Side-chain replacements in a minibinder against a tetracyclin repressor-like domain

The target was the tetracyclin repressor-like C-terminal domain-containing protein from a Verrucomicrobiota bacterium.

Target sequence: MDALFSPTIPPLERFDRYFDHVRDRLAELQRECGSILGCPLLSIGSEVSTQDKVVRDTVDRIFDRKIKYFESAIQDAHAQGLIEAPDPQAKAKTLFACYHGTLAQARIQNDLELLRNFKEIAMDVLGAKPAVTALS

Starting binder sequence: MTKEEFKELAERIFKGFEEYLKQLSKEIEEDKENAESLKYLRIFVYNILAALKEVYEEGLFTGDFENISEAIKRLVKYAYKKMMNQ

Co-folded model of the target and the binder:
Amino acid sequence: MDALFSPTIPPLERFDRYFDHVRDRLAELQRECGSILGCPLLSIGSEVSTQDKVVRDTVDRIFDRKIKYFESAIQDAHAQGLIEAPDPQAKAKTLFACYHGTLAQARIQNDLELLRNFKEIAMDVLGAKPAVTALS
Amino acid sequence: MTKEEFKELAERIFKGFEEYLKQLSKEIEEDKENAESLKYLRIFVYNILAALKEVYEEGLFTGDFENISEAIKRLVKYAYKKMMNQ
Repeated sequence: MDALFSPTIPPLERFDRYFDHVRDRLAELQRECGSILGCPLLSIGSEVSTQDKVVRDTVDRIFDRKIKYFESAIQDAHAQGLIEAPDPQAKAKTLFACYHGTLAQARIQNDLELLRNFKEIAMDVLGAKPAVTALS
Repeated sequence: MTKEEFKELAERIFKGFEEYLKQLSKEIEEDKENAESLKYLRIFVYNILAALKEVYEEGLFTGDFENISEAIKRLVKYAYKKMMNQ
């Protein structure tokens, strides 16, 4: 996360690089195990957390760290006038939920292309204009 | 624990899971009666390994190896119980 979300990288590019990293990782795992795993931590957490507090608390701490990386990038993008996010934490939680929903669908549908479609969804959630994101 | 000690521990854990997955693949080929249950177990173990590699590679770990080790043990026990109850 630190390398992908470095403050020296433009804040919206941090998200683009992170989503590409995730897609590449899922493609590698697909080659190794034969399936699109989505977010393996979400899958394990969803199945086990209602039955095991140690697993629940561990997954929750890891997700909180991921949300904080999203929040930091959203705060920077807002400060630079790239998006309108007066509540960066709320926006980060929303984006994180949409992100995990997309990963769950990719797993269920066995379809990595859903992650490419998510980049447009993410820019819409962030309040970025489509023309800015299309110039990558 | 030092950064080097954590790296060595993580590498041992990853290697152990990879060896276990190879053994499960061999058992799936040799035990046709239980192959479907073993395939389910293999995918669940693969999810655990993938989750641990994600945490390690993305730097999401804060040095609390005891809690993570305990969570791993619980997930392996859960997978085994789920298989035995089918």

All structures and binding outcomes described here were predicted computationally, and none was measured.

The binder replacement Tyr46Lys gave a worse predicted binder than the starting design, which remained the reference, meaning the best design so far. Tyr46, on binder helix 2, had hydrogen-bonded to target Glu32 and rested against Glu32 and Cys33. Lysine kept only the Cys33 contact, suggesting that a positive charge could not substitute for the ring and its hydroxyl, even near an acidic residue.

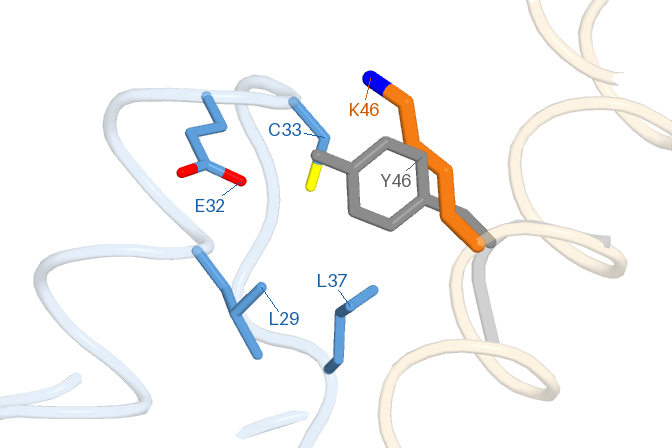
Binder Tyr46Lys, with the old side chain in gray, the new one in orange, and target Leu29, Glu32, Cys33 and Leu37 in blue. The close-ups each come from a single predicted structure, whose polar contacts are dashed; only those that persist from model to model count as bonds in the text.

The Glu70Trp mutant's predicted affinity was far lower than that of the reference. Glu70, on binder helix 3, had lain against target Val54, whereas the mutant could not be placed reliably on the target. The modest original contact did not explain so large a loss.

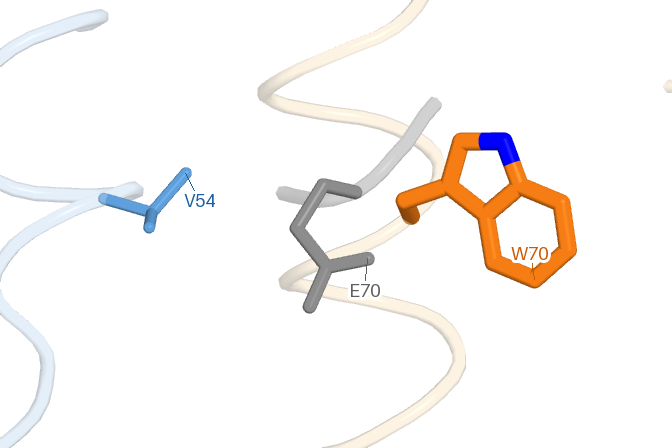
Binder Glu70Trp, shown with target Val54.

Under Glu54Met, computed affinity for the target went up. Glu54, on binder helix 2, had touched target Arg25 and formed a salt bridge with Lys66, while methionine lay against target Cys39 and Leu41. Binder Glu58 and Leu60 also gained contacts with target Tyr18 and Arg65, respectively. In this background, the new packing apparently outweighed the lost charge pair. The mutant became the reference.

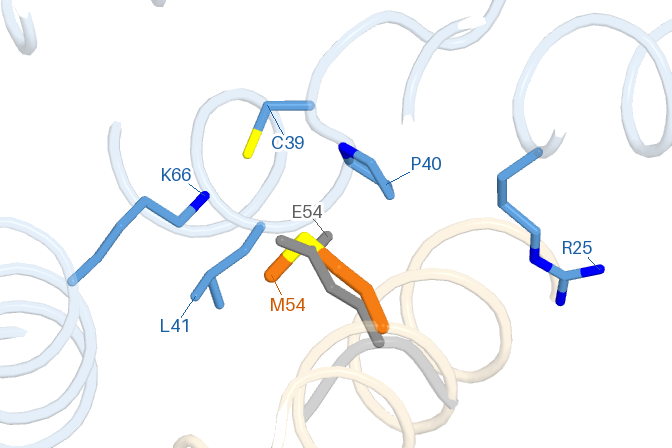
Binder Glu54Met among target Arg25, Cys39, Pro40, Leu41 and Lys66.

The Tyr46Lys + Leu75Asp mutant's engagement with the target was predicted to fade sharply. Binder position 46 lost its hydrogen bond to target Glu32 and its packing against Cys33 and Leu37. On helix 3, binder Leu75 had contacted target Val48 and Val55, but aspartate sat against the like-charged target Asp52. Repulsion and lost hydrophobic contact plausibly added to the cost of Tyr46Lys, although Leu75Asp was not tested alone.

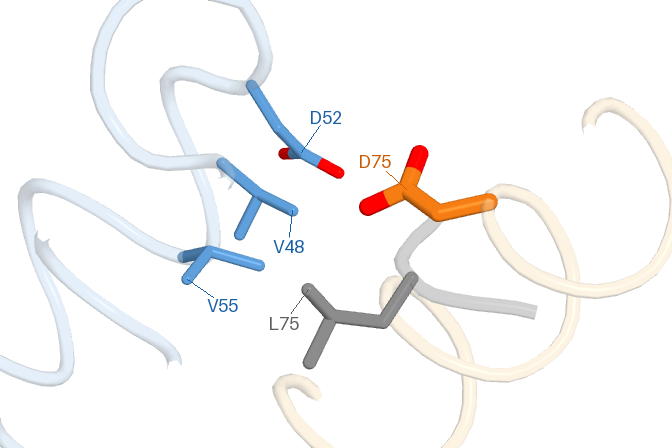
Binder Leu75Asp with target Val48, Asp52 and Val55, the old binder superimposed on the new pose.

Predicted affinity for the Ala51Tyr mutant went down steeply. Both side chains at this helix 2 position touched target Pro40 and Leu41, but with tyrosine the binder shifted. Binder Asn47 lost its hydrogen bond to target Arg107, and binder Ile48 moved from target Ile44 to Pro40. The site seemed too tight to accept a ring without displacing its neighbors.

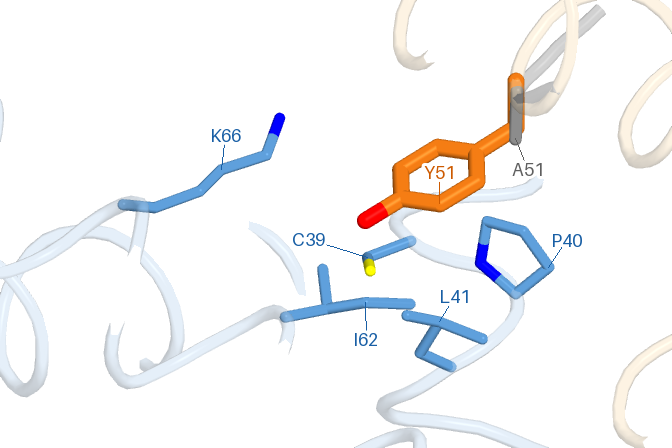
Binder Ala51Tyr with target Cys39, Pro40, Leu41, Ile62 and Lys66, the old binder superimposed on the new pose.

The replacement Phe61Tyr was computed to be roughly neutral for binding and was not kept. Neither ring, late in binder helix 2, made a persistent contact with the target, so the added hydroxyl presumably had little to contribute.

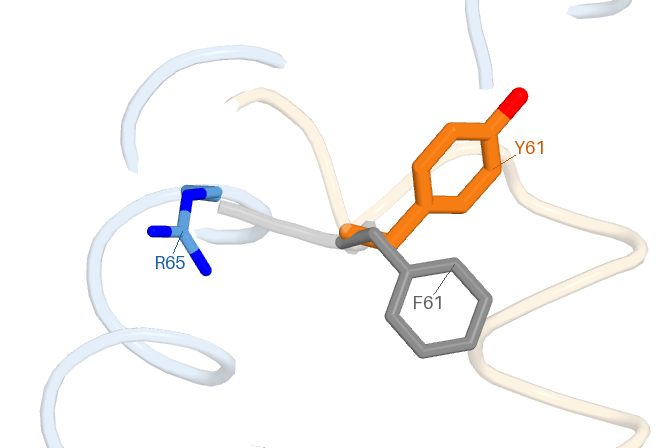
Binder Phe61Tyr, shown with target Arg65.

Asn67Thr + Arg74Asn, both on helix 3, gave a worse predicted binder. Binder Arg74 had formed a salt bridge with target Asp52 and lain along Asp52, Val54 and Val55, and the shorter, neutral asparagine held none of these contacts. Binder position 67 only grazed the target before and after. Loss of the arginine was therefore the likelier cause, though the replacements were not separated.

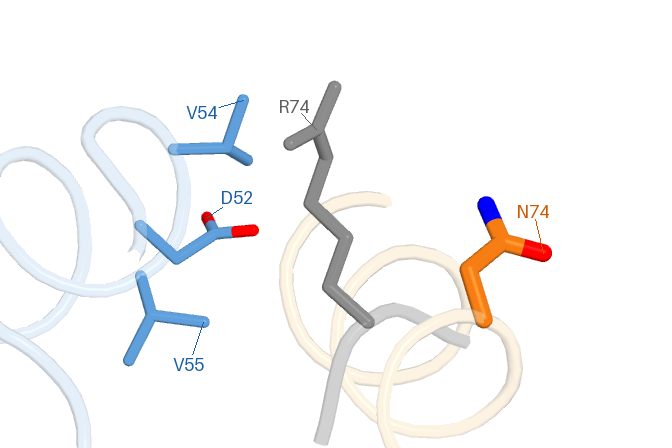
Binder Arg74Asn with target Asp52, Val54 and Val55.

Compared with the reference, the Asn47Ser + Ile48Met mutant had much lower modelled affinity. On helix 2, binder Asn47 had hydrogen-bonded to target Arg107, whereas serine merely brushed Arg107, Leu37, Pro40 and Ile44. Binder position 48 stayed against target Ile44. Serine may have been too short to preserve the bond, but exchanging branched isoleucine for flexible methionine could also have mattered.

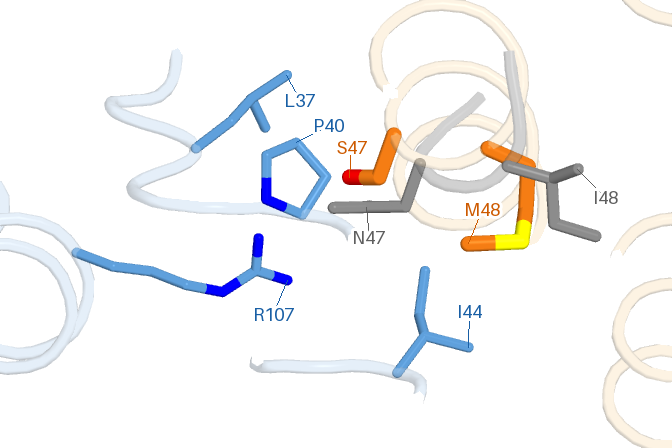
Binder Asn47Ser + Ile48Met with target Leu37, Pro40, Ile44 and Arg107.

Under Ala50Val, predicted affinity rose. Alanine on binder helix 2 had reached only target Pro40, while valine also reached Leu29 and Leu37. Fuller coverage of this hydrophobic patch probably explained the gain, which came even though binder Tyr46 lost its hydrogen bond to target Glu32. The mutant, carrying Val50 and Met54, became the reference.

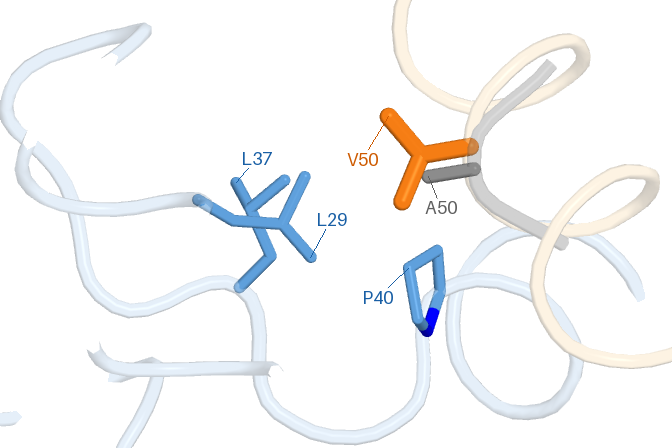
Binder Ala50Val with target Leu29, Leu37 and Pro40.

Engagement of the target by the Asn47Leu + Ile48Met mutant was expected to weaken greatly. Binder Leu47 lay against target Pro40 and Ile44, but its nonpolar side chain could not hydrogen-bond to Arg107. Binder Met48 again kept the contact with target Ile44. The added packing seemed unable to make up for the lost bond, the methionine, or both.

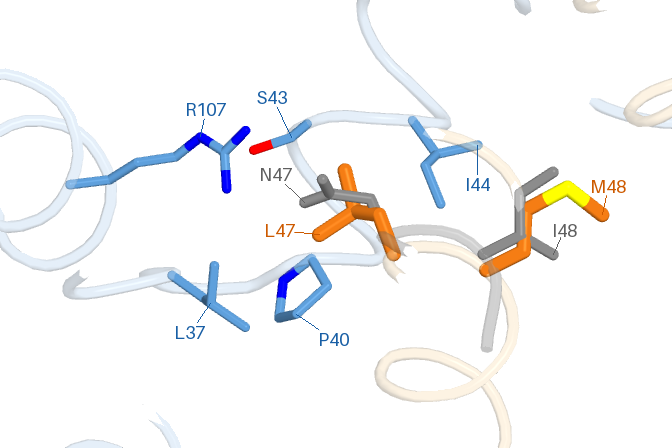
Binder Asn47Leu + Ile48Met with target Leu37, Pro40, Ser43, Ile44 and Arg107.

Predicted affinity for the Val50Leu mutant went down. Leucine retained the contacts with target Leu29 and Pro40 but lost Leu37, and binder Met54 moved from target Pro40 to Leu41. With methionine a helical turn away, compact valine apparently fitted better than the longer side chain.

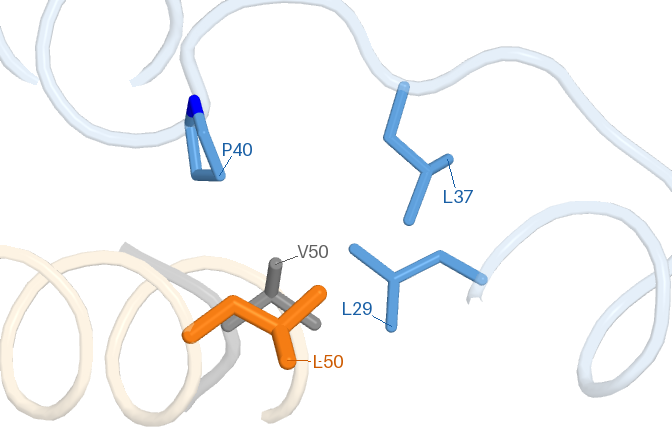
Binder Val50Leu with target Leu29, Leu37 and Pro40.

The replacement Ala51Arg was computed to be strongly destabilizing for binding. Binder Ala51 had nestled against target Pro40 and Leu41, and with arginine no dependable bound arrangement emerged. Together with the tyrosine result, this suggested that helix 2 approached the target too closely here to admit a large side chain.

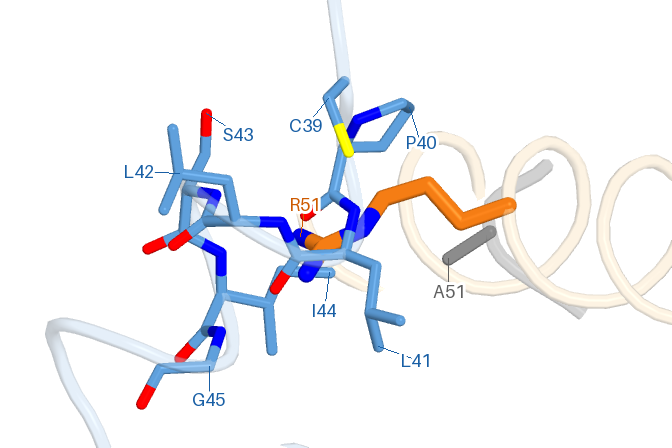
Binder Ala51Arg superimposed on the earlier design's pose, with target residues Cys39 through Gly45.

Ser37Arg brought essentially no change in predicted binding and was not carried forward. Neither side chain at this helix 2 position held a contact with the target, so the added size and charge probably lay outside the interface.

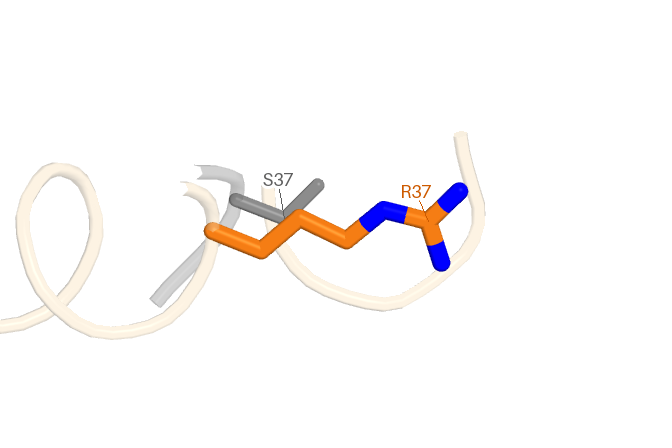
Binder Ser37Arg, with no target residue near enough to be drawn.

The Phe61Tyr mutant, now made with Val50 present, had about the same modelled affinity as the reference, which was retained. Binder position 61 hydrogen-bonded to target Arg65 before and after, but through the backbone, which would explain the indifference to a ring hydroxyl. A new backbone hydrogen bond between binder Gly59 and the same arginine brought no evident benefit.

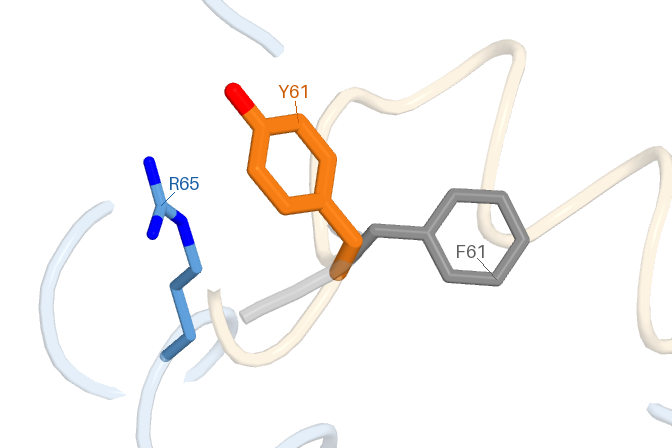
Binder Phe61Tyr, drawn with target Arg65.

Under Ile43Val + Asn47Leu, computed affinity fell. Binder position 43, on helix 2, had no lasting target contact in either form. Binder Leu47 touched target Pro40, Ile44 and Arg107 but lacked the hydrogen bond that asparagine had made to Arg107. Every mutant that replaced Asn47 thus fared worse, pointing to a role for that bond, although each also carried a second replacement.

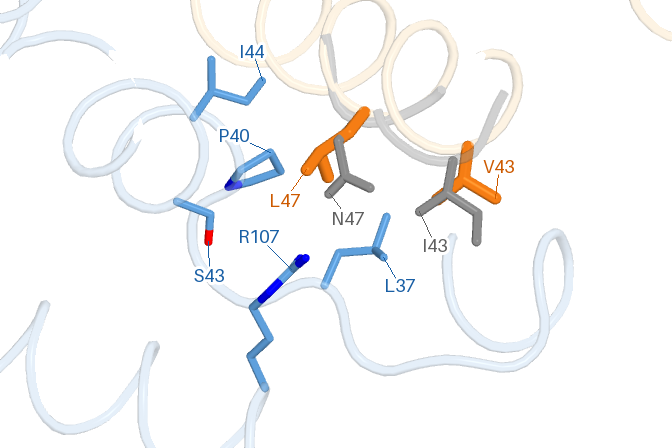
Binder Ile43Val + Asn47Leu with target Leu37, Pro40, Ser43, Ile44 and Arg107.

The Met54Leu + Phe61Asp mutant's engagement with the target was predicted to intensify. Binder position 54 moved from target Pro40 to Leu41, and binder Asp61 formed a salt bridge with target Arg65 in place of the backbone hydrogen bond. Elsewhere, binder Tyr46, Asn47 and Ala51 gained contacts with target Glu32, Pro40 and Ile44, respectively, while others were lost, including that of binder Val50 with target Leu37. The new charge pair and the adjusted packing were both plausible causes, and neither replacement could be credited alone. The mutant became the reference.

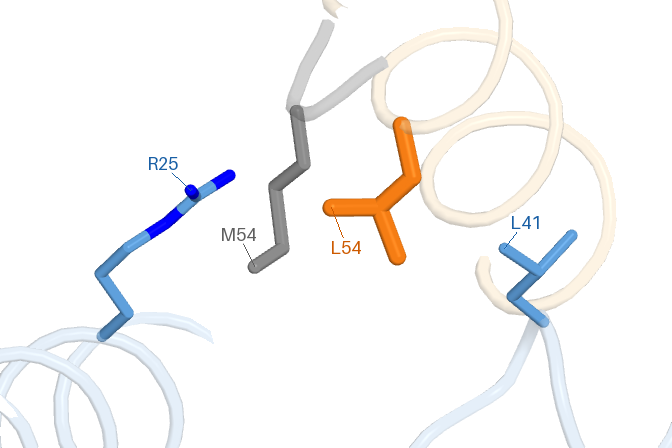
Binder Met54Leu with target Arg25 and Leu41, the old binder superimposed on the new pose.

Predicted affinity for the Val50Leu + Leu54Glu mutant stayed about the same, and the reference was kept. Binder Leu50 touched target Leu29 and Pro40, as valine had. Binder Glu54 preserved the contact with target Leu41 and restored the salt bridge to Lys66. Both residues had been less favorable earlier, so the preferences at these neighboring positions appeared to depend on each other or on the surrounding sequence.

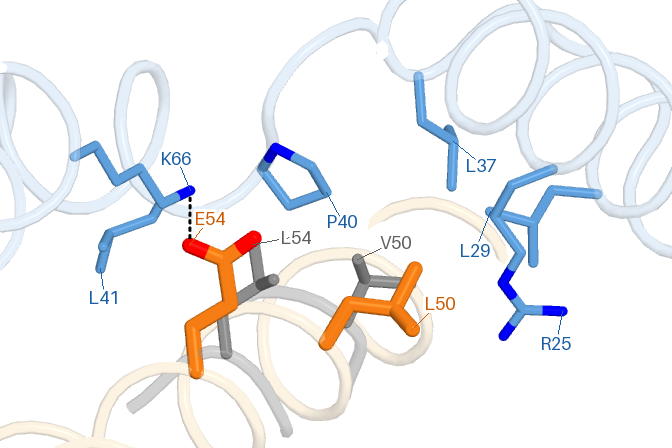
Binder Val50Leu + Leu54Glu with target Arg25, Leu29, Leu37, Pro40, Leu41 and Lys66.

The best design overall differed from the start by Ala50Val + Glu54Leu + Phe61Asp. It was predicted to bind far better than the starting design, and its interface was modelled with confidence.

Final binder sequence: MTKEEFKELAERIFKGFEEYLKQLSKEIEEDKENAESLKYLRIFVYNILVALKLVYEEGLDTGDFENISEAIKRLVKYAYKKMMNQ

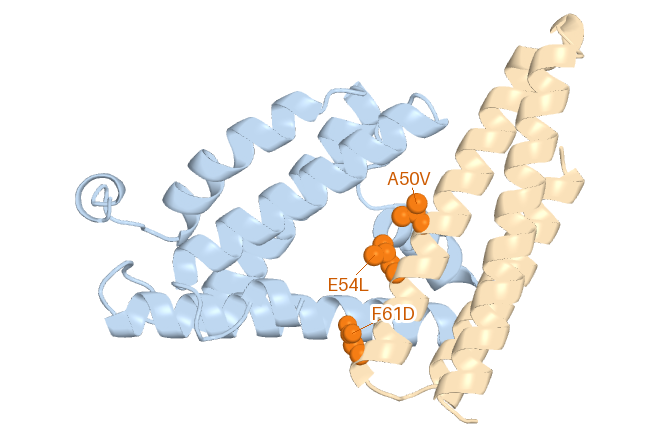
The whole final complex, with the target in pale blue, the binder in pale orange and the side chains that differ from the start as orange spheres.

Taken together, the predictions favored a binder whose helix 2 fitted closely over target Leu29, Pro40, Leu41 and Ile44, with a small alanine at binder position 51 and a compact hydrophobic valine at 50. Methionine or leucine served at 54, though glutamate was tolerated alongside binder Leu50 and Asp61. Around this center, the favored design paired binder Tyr46 with target Glu32 and Cys33, binder Asn47 with target Arg107, and binder Ile48 with target Ile44. Acidic binder residues at 58, 61 and 64 met the basic patch of target Arg61 and Arg65. On helix 3, binder Leu75 covered target Val55 and binder Arg74 paired with target Asp52, while binder Tyr78 and Lys82, which were never varied, engaged target Glu47.

The predictions disfavored large side chains at binder position 51, lysine at 46 and tryptophan at 70. On the less direct evidence of paired replacements, they also argued against an acid at 75, the removal of Arg74, and changes to Asn47, especially together with methionine at 48.